User: A cysteine sits among tyrosines and charged side chains at the site of interest on this target, a DUF1844 domain-containing protein from a hydrothermal vent metagenome.

The target sequence: MSTEKTEDTEDLLKDSGSARGVNLGADEGSVDDTLPAPEFTTFIYSLSTTALMQMGEIDNPETNKKDKNYQLAKHTIDLLDMLKEKTKNNLTEEESKLMEGVLYDLRTCYCKIVG

The starting minibinder: PSRRVLRAIDRLASAKNKREMRRELLKFARTARENGELDEKFEQPMIDVMLEKADDFLSKSKADRKKIARKYLRHLAPN

This is the structural model for those sequences.
């Protein structure tokens, strides 16, 4: 379990939680009566997933080709960075390491693709 | 691009091994920091990516290495 954050997927998903299933349980059009309570880490992973989709790293059979947008991906990365700054000194050590790891992985992915 | 950036591109493209690539990348980052040009958030990710791909980089022609170096150094110091 020491390598739960397996970068070989490089889609920035953890092995232990996010990769095991849809913890959120909600698609946009199929949500019924309750949404899960918001959690900080779930929100961060949602933004991370968004950045990866914008870079074309996560395949969605319904994604048309006009949605790959590297400038928008950079913007999403900058949003995550802004969140890291606004939450500075208000995160647990685990949450802080998550923010740092997510940003590193996203920036690394960005550099590999647009570089 | 500035003359410092052009010289850095040439030096990085002329590196003979991974150790020289690391030296040139760190030197460029240090100078860019001193000039207020460094995107510090991309410093470590870019250096890591470049060095991860060092064997591939070193296998390319000098002209191809210059193209790659220019793209990567732009992430470190985007102007």
């Amino acid at each position: 379990m020491s390598t739960e954050k397996t970068e070989d997927t490089e889609d920035l998903l953890k092995d232990s939680g996010s990769a095991r299933g849809v913890n959120l349980g909600a698609d946009e059009g199929s949500v019924d009566d309750t949404l899960p309570a918001p959690e900080f880490t779930t929100f961060i992973y949602s933004l991370s997933t968004t950045a990866l989709m914008q870079m074309g790293e996560i395949d969605n059979p319904e994604t048309n080709k006009k949605d790959k947008n590297y400038q928008l991906a950079k913007h999403t990365i900058d949003l995550l960075d802004m969140l890291k700054e606004k939450t500075k000194n208000n995160l647990t050590e685990e949450e802080s390491k998550l923010m740092e790891g997510v940003l590193y992985d996203l920036r690394t992915c960005y550099c590999k693709i647009v570089g | 691009p500035s003359r410092r950036v052009l010289r850095a591109i040439d030096r990085l493209a002329s590196a003979k091994n991974k150790r020289e690539m690391r030296r040139e990348l760190l030197k460029f980052a240090r100078t860019a920091r001193e000039n207020g040009e460094l995107d510090e958030k991309f410093e470590q990710p870019m250096i890591d990516v470049m060095l991860e791909k060092a064997d591939d980089f070193l296998s390319k022609s000098k002209a191809d290495r210059k193209k790659i170096a220019r793209k990567y150094l732009r992430h470190l110091a985007p102007n």

How do they meet?

Model: Binder helices 3 and 4 lie against a mostly helical patch around that cysteine, target C111. All structures and outcomes here are predictions, with no measured affinities behind them. Each candidate is compared with the parent sequence, the best design so far.

User: What does Q44F/E52V do to the binder?

Model: Both are on helix 3, where Q44 has no lasting target contact and E52 forms a salt bridge with target K112. The modelled interface deteriorates sharply, and no reliable pose emerges. Valine cannot pair with a charge, which may contribute, but neither mutation is tested alone.

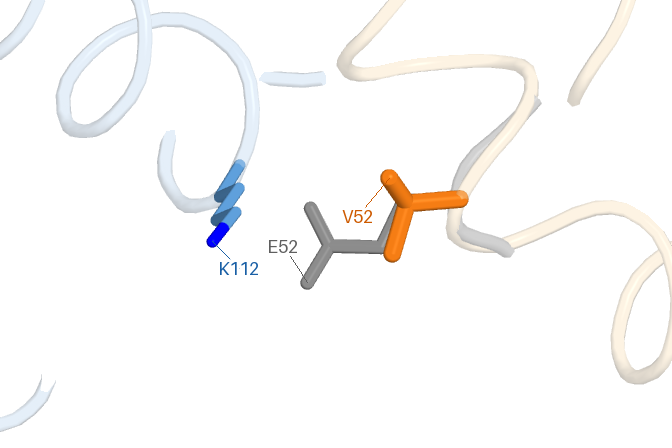
E52V overlaid on the parent pose near target K112, with the old side chain gray, the new one orange and target residues blue. These views use one predicted model apiece and draw its polar contacts as dashes; the text follows the consensus of the predictions, so the two can differ.

User: And K41T/K53A?

Model: On helix 3, K41 forms a salt bridge with target D81 and rests against the like-charged target R107, while K53 only grazes target K112. There is a large deterioration in the modelled interface, leaving the binder's placement uncertain. Short, neutral threonine probably forfeits the salt bridge.

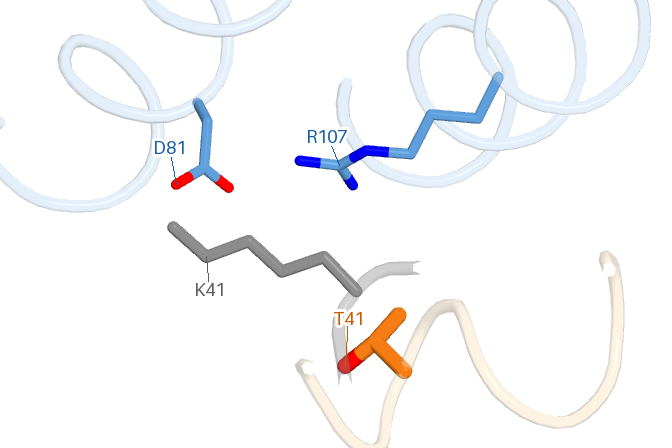
K41T on the parent pose, beside target D81 and R107.

User: How about F42L/E52H?

Model: F42, on helix 3, nestles among target K74, R107, Y110 and C111, and E52 pairs with target K112. The modelled interface deteriorates badly, with no dependable pose. Leucine may underfill the ring's space, and mostly neutral histidine is a poor substitute for a negative charge.

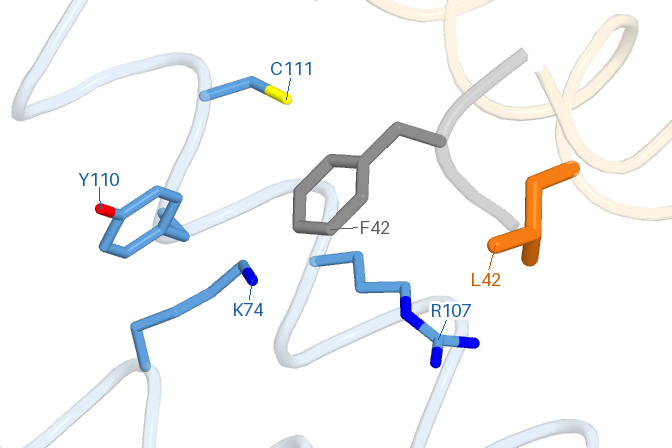
F42L on the parent pose, among target K74, R107, Y110 and C111.

User: What happens with K41Y/V49N?

Model: K41 pairs with target D81, and V49, on helix 3, leans on target T108 and K112. This candidate's modelled interface deteriorates greatly, and its contacts are unresolved. Losing a charge pair and making a nonpolar contact polar could both hurt.

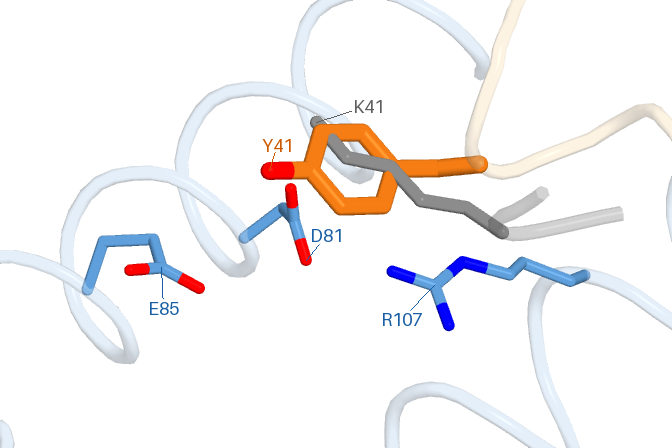
K41Y with target D81, E85 and R107.

User: And K41Y/D48I?

Model: Besides the partner of target D81, this replaces D48 on helix 3, which touches and hydrogen-bonds to target Y104. Again the modelled interface deteriorates steeply, without a trustworthy pose. Tyrosine lacks the charge and isoleucine the hydrogen-bonding group, so both polar links are probably lost.

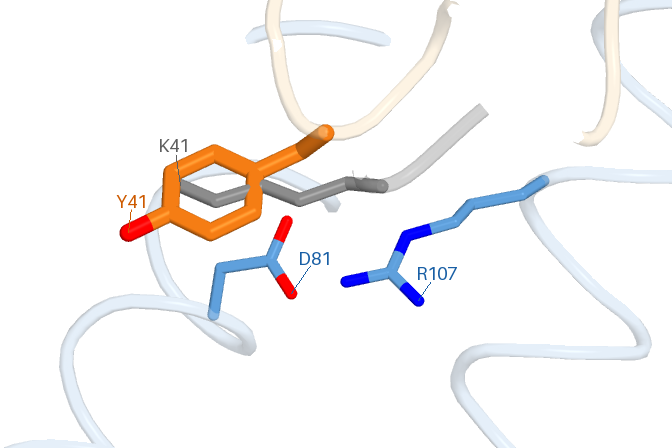
K41Y with target D81 and R107.

User: What about F42Y/K53G?

Model: F42 sits against target K74, R107, Y110 and C111, while K53 brushes target K112. A severe deterioration of the modelled interface follows, and the pose is unclear. The added hydroxyl may be hard to accommodate, or glycine may loosen helix 3.

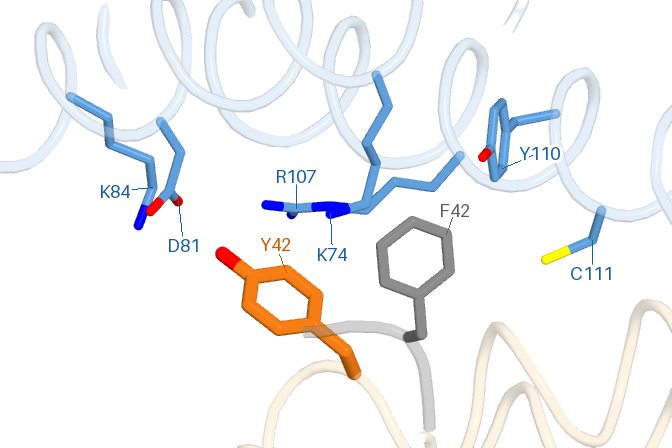
F42Y on the parent pose, with target residues including K74, R107, Y110 and C111.

User: How does K53I/H75L fare?

Model: K53 hardly reaches target K112, and H75, on helix 4, lies against target Y110. The modelled interface deteriorates heavily, with no settled placement. Leucine may not reproduce the fit of a flat, polar ring against tyrosine, though K53I could also be responsible.

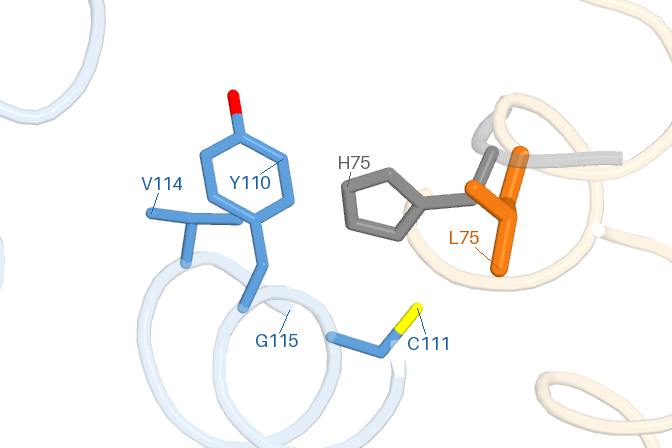
H75L on the parent pose, near target Y110, C111, V114 and G115.

User: And F42E/Y72L?

Model: F42 covers the patch around target Y110 and C111, and Y72, on helix 4, touches the target's terminal G115. The modelled interface deteriorates drastically, and new contacts cannot be assigned. Removing both rings and putting a charge into a packed position is a plausible cause.

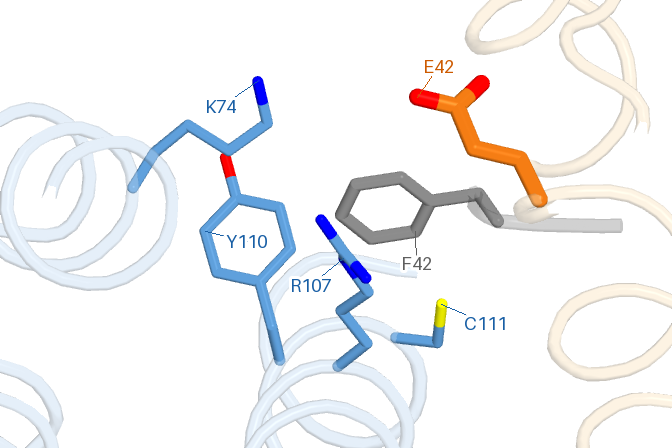
F42E on the parent pose, among target K74, R107, Y110 and C111.

User: What comes of K41N/P45V?

Model: K41 bridges to target D81, and P45, on helix 3, rests on target Y104 and R107. The modelled interface deteriorates, though less than with the earlier candidates. The pose is uncertain, but asparagine lacks the charge for the bridge, and branched valine may fit less neatly than proline.

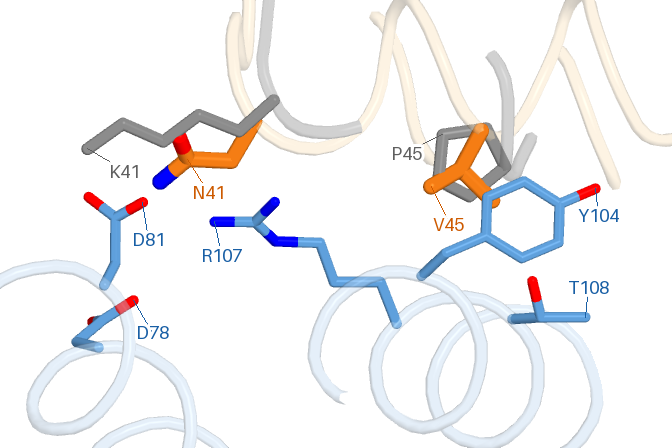
P45V and K41N with target D78, D81, Y104, R107 and T108.

User: What about K41R/F42W?

Model: K41 contacts target D81 and R107, and F42 contacts target K74, R107, Y110 and C111. The modelled interface improves, and this becomes the parent sequence. R41 and W42 keep the same partners, salt bridge included. Elsewhere, binder K53 gains a hydrogen bond to the backbone of target K112, while D48 stops packing against target Y104 but keeps its hydrogen bond. Preserving the charge while enlarging the ring probably suits this patch, although the two effects cannot be separated.

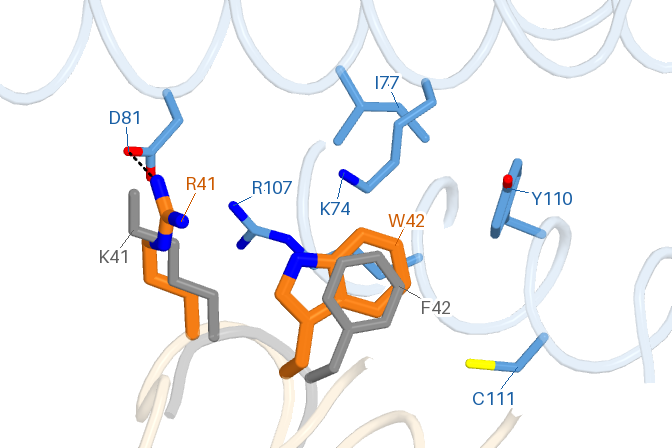
F42W and K41R with target K74, I77, D81, R107, Y110 and C111.

User: And P45A/K53Y on that parent?

Model: P45 now touches target Y104, R107 and T108, and K53 hydrogen-bonds to the backbone of target K112. The modelled interface deteriorates markedly. A45 keeps target R107 and T108 but loses Y104, and Y53 touches target K112 without the hydrogen bond. Those losses seem to outweigh new packing by binder Q44 and D48 against target Y104.

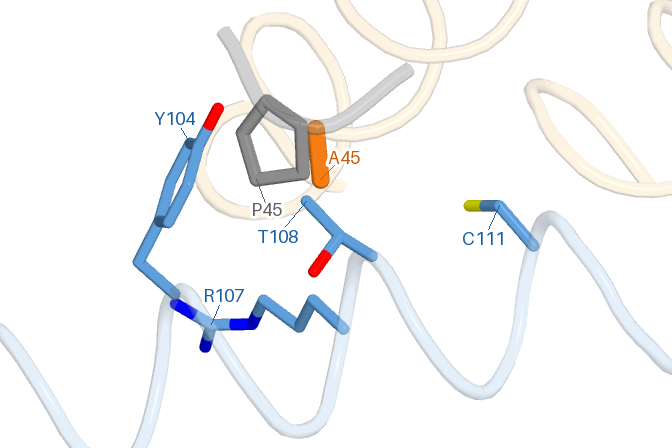
P45A with target Y104, R107, T108 and C111.

User: What does R41W/D48W do?

Model: R41 holds the salt bridge to target D81, and D48 the hydrogen bond to target Y104. The result is a major deterioration of the modelled interface, with no credible pose. The bulky rings probably sacrifice both links and may crowd the surface.

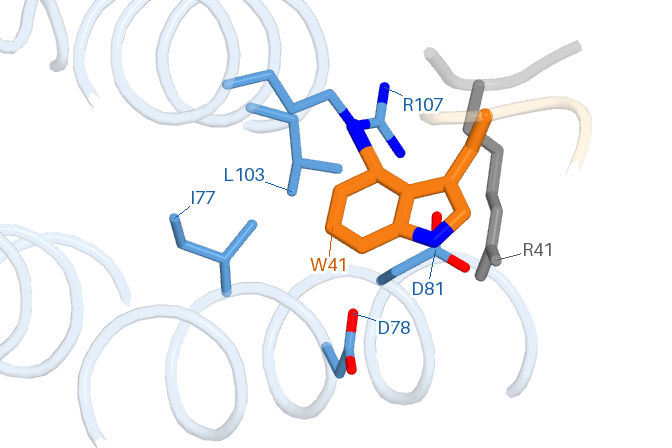
R41W with target I77, D78, D81, L103 and R107.

User: How about V49H/K71Y?

Model: V49 fits against target T108, C111 and K112, while K71, on helix 4, hydrogen-bonds to the backbone of target V114. The modelled interface deteriorates sharply, leaving the contacts in doubt. Histidine may be too large or polar for valine's spot, and tyrosine may miss the backbone bond.

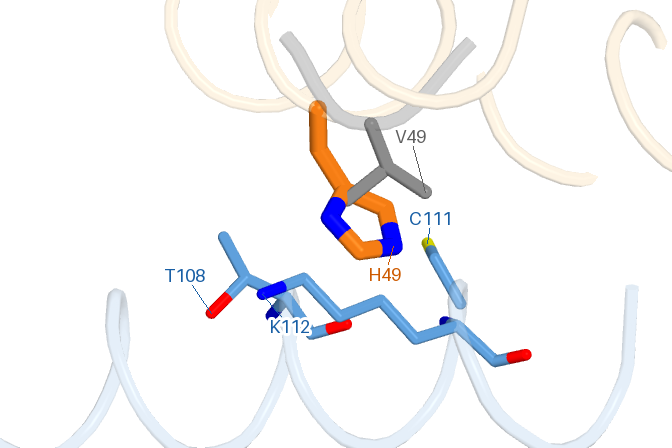
V49H on the parent pose, beside target T108, C111 and K112.

User: And V49W/K71L?

Model: The same contacts are involved: V49 with target T108, C111 and K112, and K71 with target V114. Here too the modelled interface deteriorates greatly, without a reliable pose. Tryptophan is largely nonpolar, so size may matter at binder position 49, but both candidates also remove the hydrogen-bonding amine of K71.

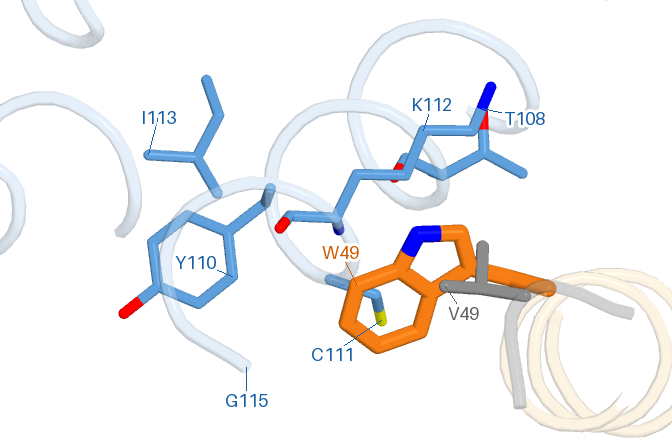
V49W on the parent pose, with target residues including T108, C111 and K112.

User: What happens with R30K/A69L?

Model: R30 is on helix 2 and A69 on helix 4, and neither touches the target consistently. The modelled interface improves greatly, making this the parent sequence. K30 and L69 make no steady target contact either. However, binder Y72 and H75 now pack against target V114, D48 regains its packing with target Y104, and R41 no longer presses on target R107. Direct contacts do not explain the gain; one or both mutations may adjust how the binder's helices sit.

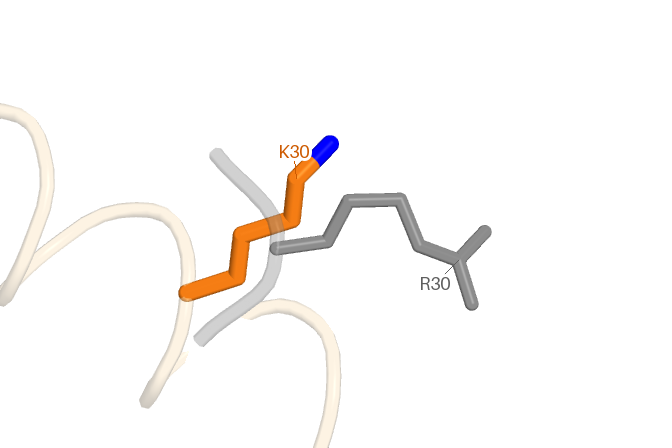
R30K, with no target residue near enough to draw.

User: And K71E/Y72F?

Model: K71 touches target V114 and hydrogen-bonds to its backbone. Y72 lies against target C111, V114 and G115 and hydrogen-bonds to the C111 backbone. The modelled interface is essentially unchanged, so the parent sequence stays. E71 only skims target V114, while F72 keeps the ring's packing. Both hydrogen bonds disappear, which suggests they are dispensable in this parent.

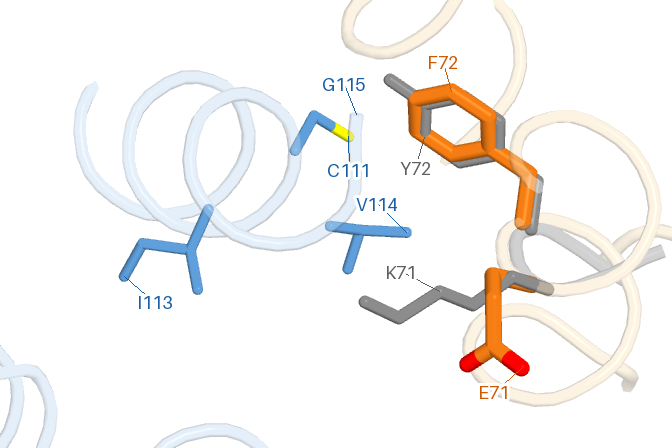
Y72F and K71E with target C111, I113, V114 and G115.

User: Which design comes out best overall?

Model: The one carrying R30K/K41R/F42W/A69L. Its modelled interface improves greatly on the start, and its pose is predicted with confidence.

Its sequence: PSRRVLRAIDRLASAKNKREMRRELLKFAKTARENGELDERWEQPMIDVMLEKADDFLSKSKADRKKILRKYLRHLAPN

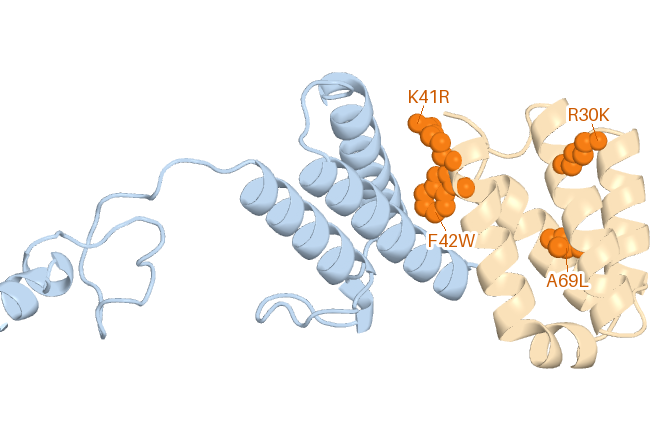
The final complex, with the target pale blue, the binder pale orange and side chains that differ from the start as orange spheres.

User: What does this target want from a binder?

Model: On binder helix 3, the predictions favor a large aromatic at position 42, with tryptophan against target K74, I77, R107, Y110 and C111, next to a positive residue at 41 for target D81. They favor compact, nonpolar P45 and V49 along the target helix from Y104 to K112, with acidic D48 hydrogen-bonding to target Y104 and E52 pairing with target K112.

On helix 4, the favored design places rings at 72 and 75 against the target's end, from Y110 to G115. Binder H75 also hydrogen-bonds to target Y110, and L76 rests against that same ring. The backbone hydrogen bonds from K71 and Y72 appear optional there, while R30K/A69L shows that positions without direct contact can matter greatly.

The predictions disfavor candidates that remove the charge at binder positions 41, 48 or 52, put leucine, tyrosine or glutamate at 42, make 49 bulky or polar, or replace P45, K53 or H75. Because every candidate changes two residues, each of these single-position preferences remains an inference.